The target was a FolB domain-containing protein from Campylobacterales.

Target sequence: MPYTITIEALQLEAVIGVLDAEREKEQPVTAECEIVYERGEDDVIVDYALVAAMIVDMLKKGQYFLLEDALSEIVEAIKASYPVITAVRLKLCKPQILQNCNVCVEKSIKY

Starting nanobody, numbered sequentially along the chain: QVQLQESGGGLVQAGGSLRLSCAASGGDRKPFGMAWFRQAPGKAREFAAGINWFTGAADYEDSVKGRFTISRDNAKNTMYLQMNSLKPEDTAVYYCAALLQYVGDSWYYPSGYQYWGKGTQVTVSS

Structure prediction before any mutation:
Amino acid sequence: MPYTITIEALQLEAVIGVLDAEREKEQPVTAECEIVYERGEDDVIVDYALVAAMIVDMLKKGQYFLLEDALSEIVEAIKASYPVITAVRLKLCKPQILQNCNVCVEKSIKY
Amino acid sequence: QVQLQESGGGLVQAGGSLRLSCAASGGDRKPFGMAWFRQAPGKAREFAAGINWFTGAADYEDSVKGRFTISRDNAKNTMYLQMNSLKPEDTAVYYCAALLQYVGDSWYYPSGYQYWGKGTQVTVSS
């Protein structure tokens, strides 16, 4: 029986991007994560508080140049941490990089 | 079930160097992180260095910063600790430890880790 965890409006600051200003200062980043998993097989729990904290920690420590690289590493870490996960969607946004839009990149994987 | 095997310990004079290795086997997935803990005679087991397995990002206890370097080889599932400028205070049993998921600040404590090696003795003589 599948369930979906949704982590919405996760807010942090991180060094991310290729621009000179981006390399020198942290910028706001928002994240949205959906995790599909199977419940009850062996009482394994997907701890969504720890997943949210992991996303923040990896972004802050990773100082990624590309959102695509951050997405790939974080999605892999989420699945590896909880084998019962059957799908992960992670979306990362830079809300302040452009004046007139919110720039986001998303990775979605089914297992 | 992850199995961890340390090697590289021994006796060395102060100012010398050693390189510890920890080979991981038996698991069906990558650890989230691995770390070295050390236990000096009569003291608690304490964090020395840790590494995020996905990013390679490292963290160090203050007394070893600049002298110890943790690294990993993903192809060999092996973690290393290069220990330079060794001091008598570094004498301890060094334990390799692995955790399979993010544990927040528990990363700095033995309670955050699910798998442990048997330990390897490092002795630094004056």

Nothing was tested at the bench, so every structure and every effect on binding is a model's prediction.

The first mutant changed the binder's Phe32 to Leu, in CDR1, where the ring had rested against the target's Met54 and Ala77. It was expected to bind more weakly than the starting design, our incumbent. The model could not place it reliably on the target. Leucine is still hydrophobic, so this helical surface may need the breadth of a ring.

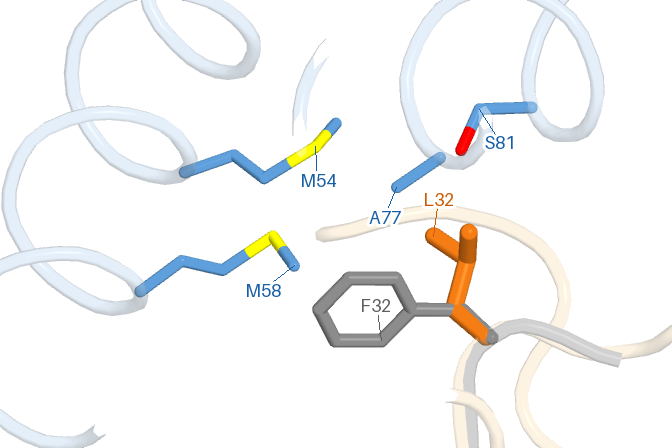
Phe32 to Leu, overlaid on the incumbent's pose near target Met54 and Ala77, with the old side chain gray, the new one orange and the target blue. Throughout, dashed lines are the polar contacts of just the one model drawn; the description keeps to bonds found in a majority of the models.

Next came Lys30 to Leu in CDR1 with Phe54 to Leu in CDR2. The lysine had formed a salt bridge with the target's Glu76, and the phenylalanine had lain against Glu76, Ala77 and Ala80. The pair was expected to reduce affinity, and no dependable pose emerged. Losing either the charge or the ring could have been responsible.

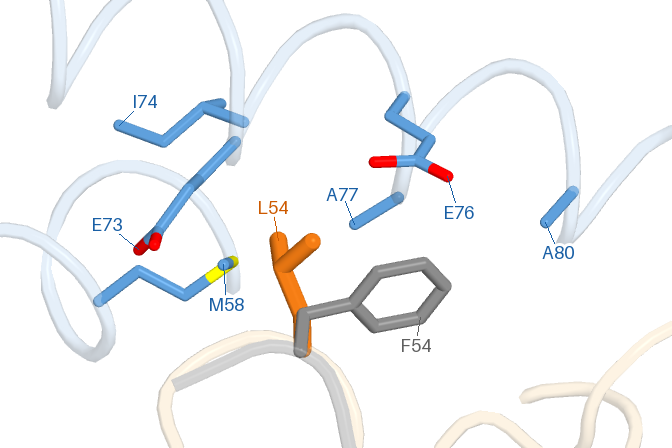
Phe54 to Leu, overlaid on the incumbent's pose beside target Glu76, Ala77 and Ala80.

In CDR3, Val103 to Phe enlarged a residue that had made no lasting contact with the target. This mutant was expected to be a weaker binder, and its placement was uncertain. The contacts did not explain why, though a bulky ring might have disturbed the loop.

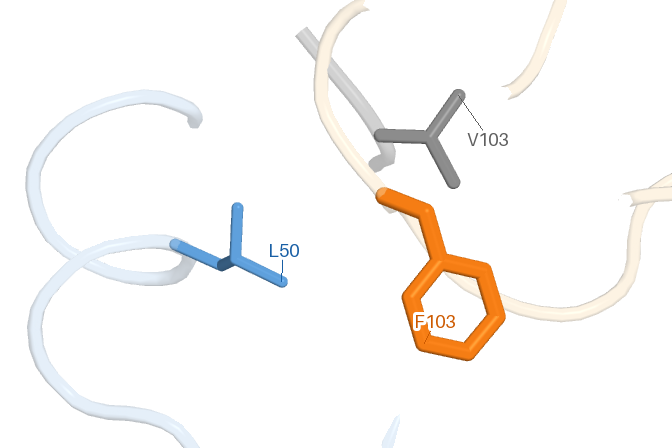
Val103 to Phe, near target Leu50.

Another mutant combined Phe32 to Asp with Phe54 to Leu, replacing the rings that met the target around Met54, Ala77 and Ala80. Affinity was expected to fall, and the model settled on no convincing complex. Burying a carboxylate against nonpolar side chains is usually costly, but the two mutations could not be judged separately.

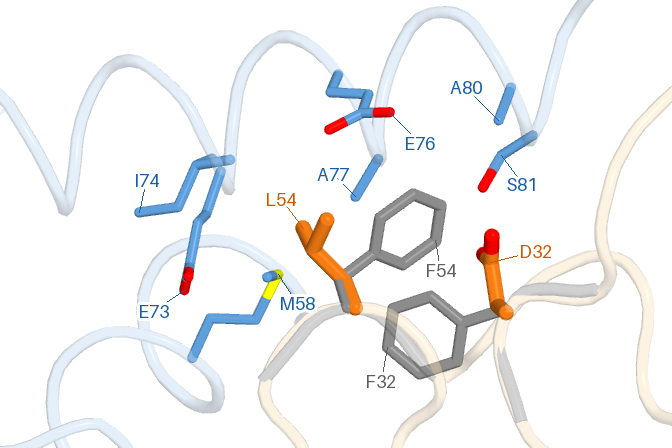
Phe32 to Asp and Phe54 to Leu, overlaid on the incumbent's pose near target Met58, Ala77 and Ala80.

Now consider Tyr102 to Ile. This CDR3 tyrosine had stretched along a target helix, touching Leu50, Ala53, Met54 and Asp57. The mutation was expected to reduce affinity, and it left the binding mode unresolved. A short, branched side chain probably could not span the same stretch.

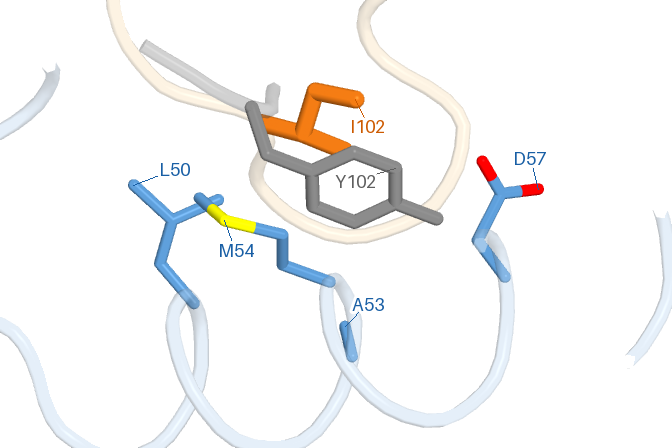
Tyr102 to Ile, beside target Leu50, Ala53, Met54 and Asp57.

Next door, Gln101 to Ser shortened a side chain that had leaned on the target's Ser81 and Tyr82. A weaker binder was expected, with no trustworthy pose. Serine is polar too, but it may have lacked the reach.

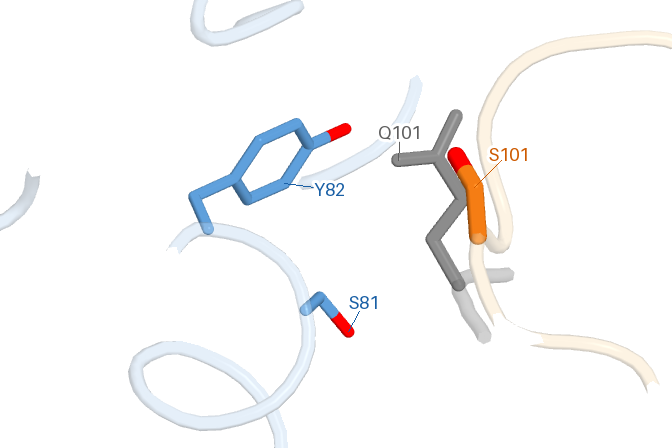
Gln101 to Ser, overlaid on the incumbent's pose near target Ser81 and Tyr82.

Tyr102 to Asp put a small acid where the ring had covered the target's Leu50, Ala53, Met54 and Asp57. This was expected to weaken binding, and the model could not position the mutant with confidence. Aspartate would offer little to the nonpolar residues and might repel the target's Asp57.

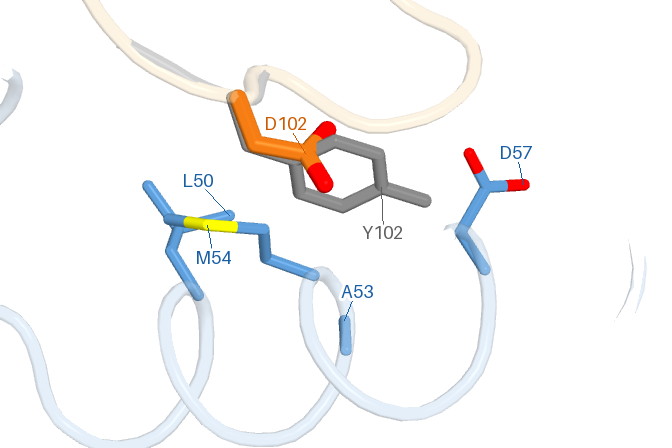
Tyr102 to Asp, overlaid on the incumbent's pose along target Leu50, Ala53, Met54 and Asp57.

Gln101 to Arg lengthened the side chain beside the target's Ser81 and Tyr82 and gave it a positive charge. The mutant was expected to be a stronger binder, and it became the incumbent. Arginine kept both neighbors and added a hydrogen bond to the backbone of Ser81. That serine ends a helix, where carbonyls are often free to accept hydrogen bonds, so a long donor plausibly suited the spot.

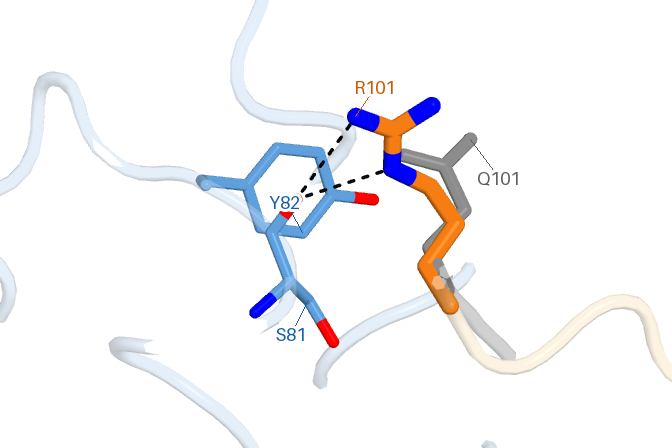
Gln101 to Arg, with target Ser81 and Tyr82.

On that background came Phe32 to Arg with Phe54 to Val. In the incumbent, the first ring touched the target's Met54, Met58 and Ala77, and the second touched Glu76 and Ala77. Together the mutations were expected to reduce affinity sharply. No reliable complex was found, perhaps because one put a charge on a nonpolar patch while the other shrank the contact surface.

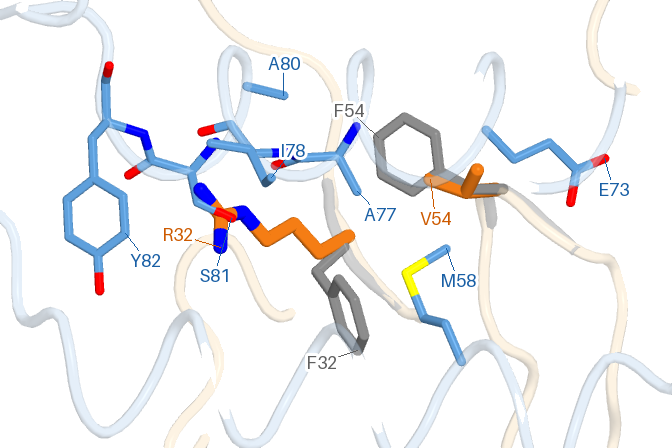
Phe32 to Arg and Phe54 to Val, overlaid on the incumbent's pose near target Met58, Ala77 and Ala80.

The following mutant paired Arg29 to Ile, in CDR1, with Arg101 to Tyr. Arg29 had hydrogen-bonded to the backbone of the target's Ala80 and touched Pro83, while Arg101 had bonded to the backbone of Ser81 and touched Tyr82. It was expected to be a much weaker binder, and its pose was in doubt. Both arginines at the helix end had gone at once, so their shares of the loss were unknown.

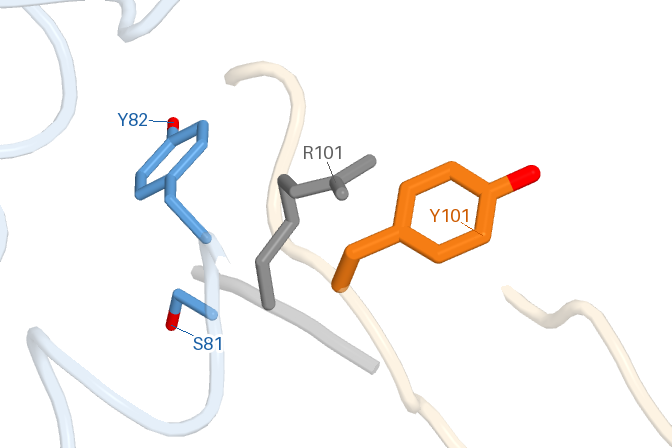
Arg101 to Tyr, overlaid on the incumbent's pose beside target Ser81 and Tyr82.

Phe54 to His exchanged the ring lying against the target's Glu76 and Ala77 for a smaller, more polar one. A large drop in affinity was expected, and the model gave no firm placement. With this mutation made alone, we could infer that aromaticity was not enough, and that phenylalanine's size or hydrophobicity mattered.

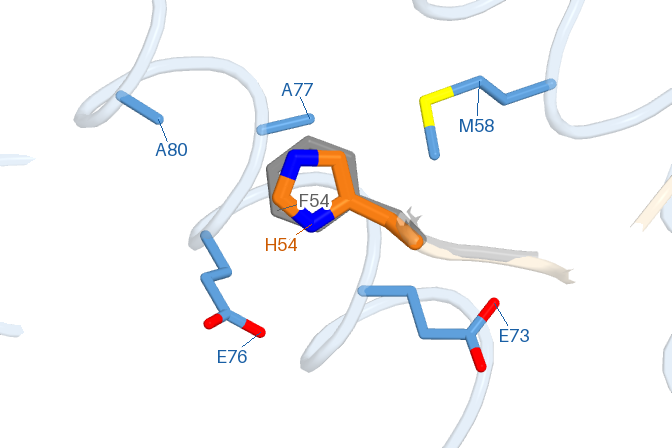
Phe54 to His, overlaid on the incumbent's pose near target Glu76, Ala77 and Ala80.

Tyr102 to Asn placed a neutral amide where the incumbent's tyrosine met the target's Ala53, Met54 and Asp57. The result was expected to bind far more weakly, and it could not be placed with any assurance. Since nonpolar, acidic and neutral polar replacements had all fared poorly, the missing ring was the likeliest common cause.

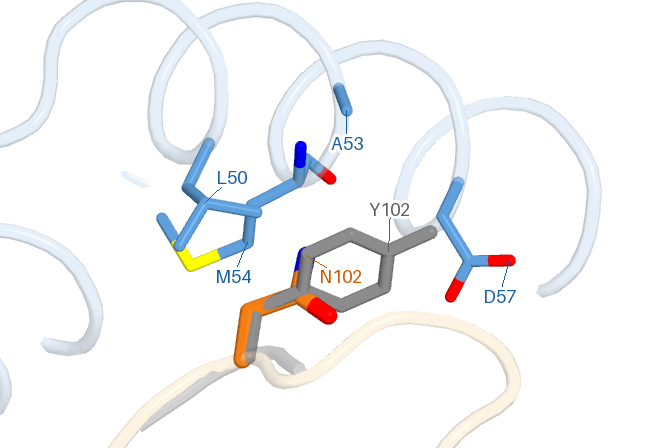
Tyr102 to Asn, overlaid on the incumbent's pose along target Ala53, Met54 and Asp57.

Then Phe32 to Tyr was combined with Gln114 to Asp. The phenylalanine had sat against the target's Met54, Met58 and Ala77, whereas the glutamine, in CDR3, had no persistent partner there. The pair was expected to enhance affinity, and both mutations entered the incumbent. Tyr32 kept the same neighbors, and Asp114 also made no stable contact. The patch apparently accepted either ring, but the contacts did not explain the gain, and neither mutation could claim it alone.

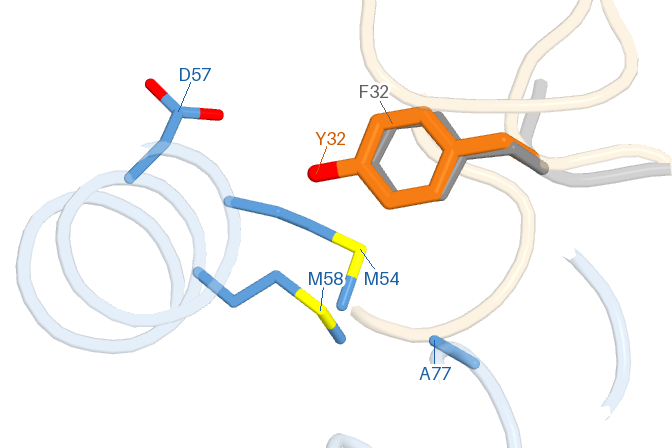
Phe32 to Tyr, among target Met54, Asp57, Met58 and Ala77.

Back in CDR2, Thr55 to Asn altered a residue that had touched the target's Met58 and Gly62. This mutant was expected to be a stronger binder and took over as incumbent. Asparagine lay against Met58 and Tyr64, hydrogen-bonding to the backbone of the former and also to the latter. The binder's Phe54 regained contact with the target's Ala80 as well. An amide can both donate and accept hydrogen bonds, which probably suited this junction of helix and loop.

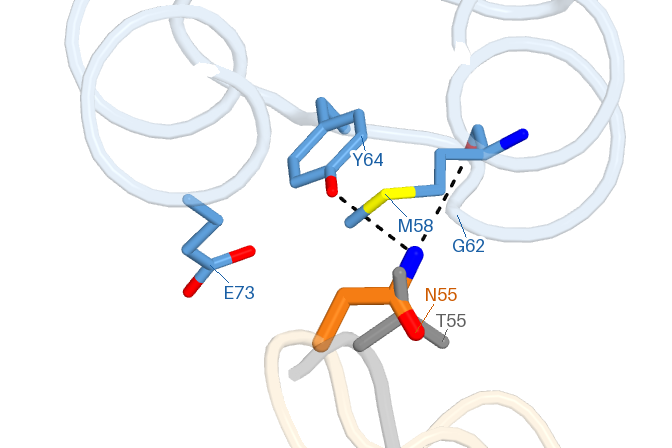
Thr55 to Asn, with target Met58, Gly62 and Tyr64.

Tyr108 to Leu removed a CDR3 ring that had only grazed the target's Lys61. Affinity was expected to stay about the same, and the incumbent remained. Leucine made no lasting contact, which suggested that the original one had contributed little.

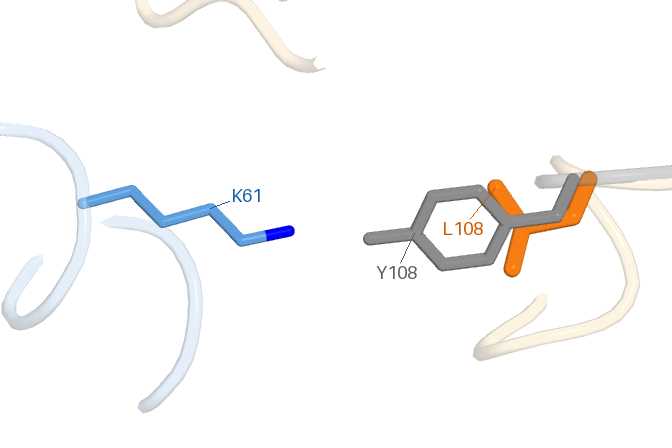
Tyr108 to Leu, near target Lys61.

Lys30 to His replaced the binder's salt-bridge partner for the target's Glu76. This was expected to reduce affinity greatly, and no credible pose was obtained. Histidine is shorter and mostly uncharged at neutral pH, so it probably could not maintain the bridge. That also fitted the earlier mutant carrying leucine here.

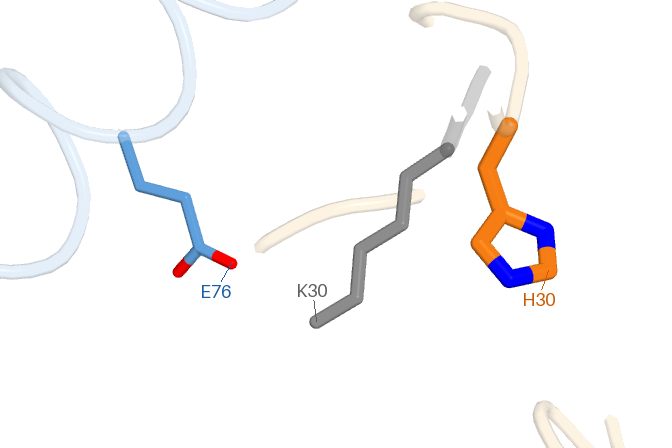
Lys30 to His, overlooking target Glu76.

Gly33 to Ala in CDR1 arrived with Tyr109 to Glu in CDR3, at positions that had no regular contact with the target. Binding was expected to be essentially unchanged, so neither was kept. The new residues did not engage the target either, which may be why the pair was tolerated.

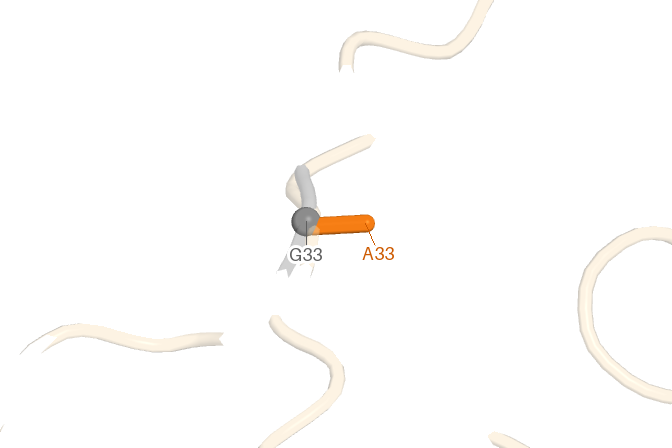
Gly33 to Ala, with no target residue close enough to draw.

Asn55 to Met put a nonpolar chain in place of the amide bonded to the target's Tyr64 and the backbone of Met58. The mutant was expected to be a far weaker binder. Methionine touched the target's Met58 and Lys61, but the hydrogen bonds disappeared, and the binder's Ala57 lost its contact with Lys61. Nonpolar bulk seemed a poor substitute for well-placed polar atoms.

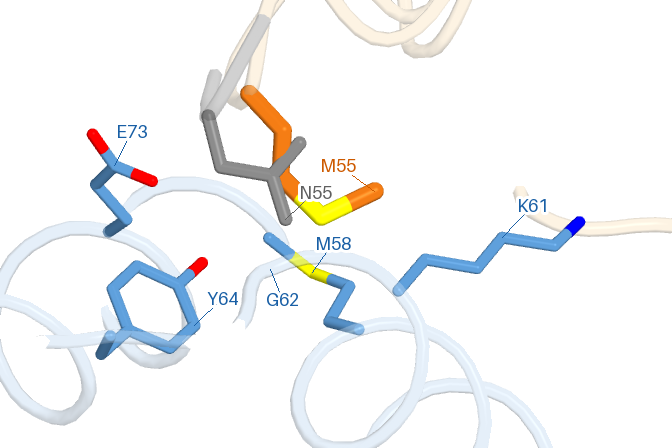
Asn55 to Met, near target Met58, Lys61 and Tyr64.

The best design overall therefore carried Phe32 to Tyr, Thr55 to Asn, Gln101 to Arg and Gln114 to Asp. It was expected to be a much stronger binder than the starting nanobody, and its interface was modelled with confidence.

Final sequence: QVQLQESGGGLVQAGGSLRLSCAASGGDRKPYGMAWFRQAPGKAREFAAGINWFNGAADYEDSVKGRFTISRDNAKNTMYLQMNSLKPEDTAVYYCAALLRYVGDSWYYPSGYDYWGKGTQVTVSS

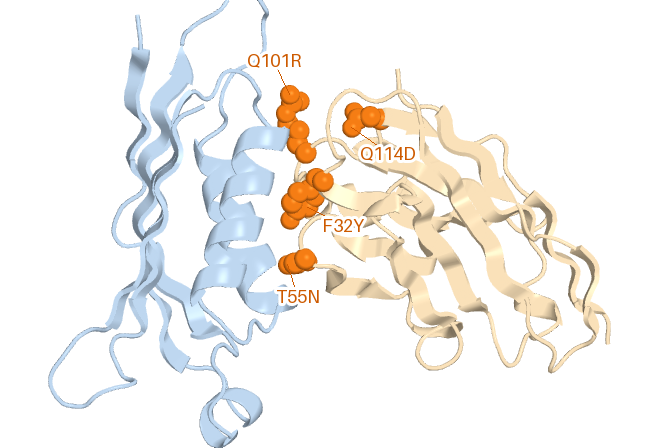
The whole final complex, with the target pale blue, the binder pale orange and the side chains that differ from the start as orange spheres.

So what did this target want? The predictions favored large aromatic side chains on its helices. The binder's Tyr32 covered the target's Met54, Met58 and Ala77, its Phe54 covered Glu76, Ala77 and Ala80, and its Tyr102 ran from Leu50 to Asp57. Around those rings they favored specific polar partners: Lys30 for the target's Glu76, Arg101 for the backbone of Ser81, and Asn55 for Tyr64 and the backbone of Met58. The binder's Arg29 bonded to the backbone of the target's Ala80 and its Ala57 touched Lys61, though neither was mutated alone.

The predictions argued against smaller or charged replacements for the rings, histidine at binder positions 30 or 54, serine at 101, methionine at 55 and phenylalanine at 103. The mutations tried at binder positions 33, 108 and 109 made little difference. What the model preferred was to keep the rings and the salt bridge, and to add hydrogen bonds where the target's helices ended.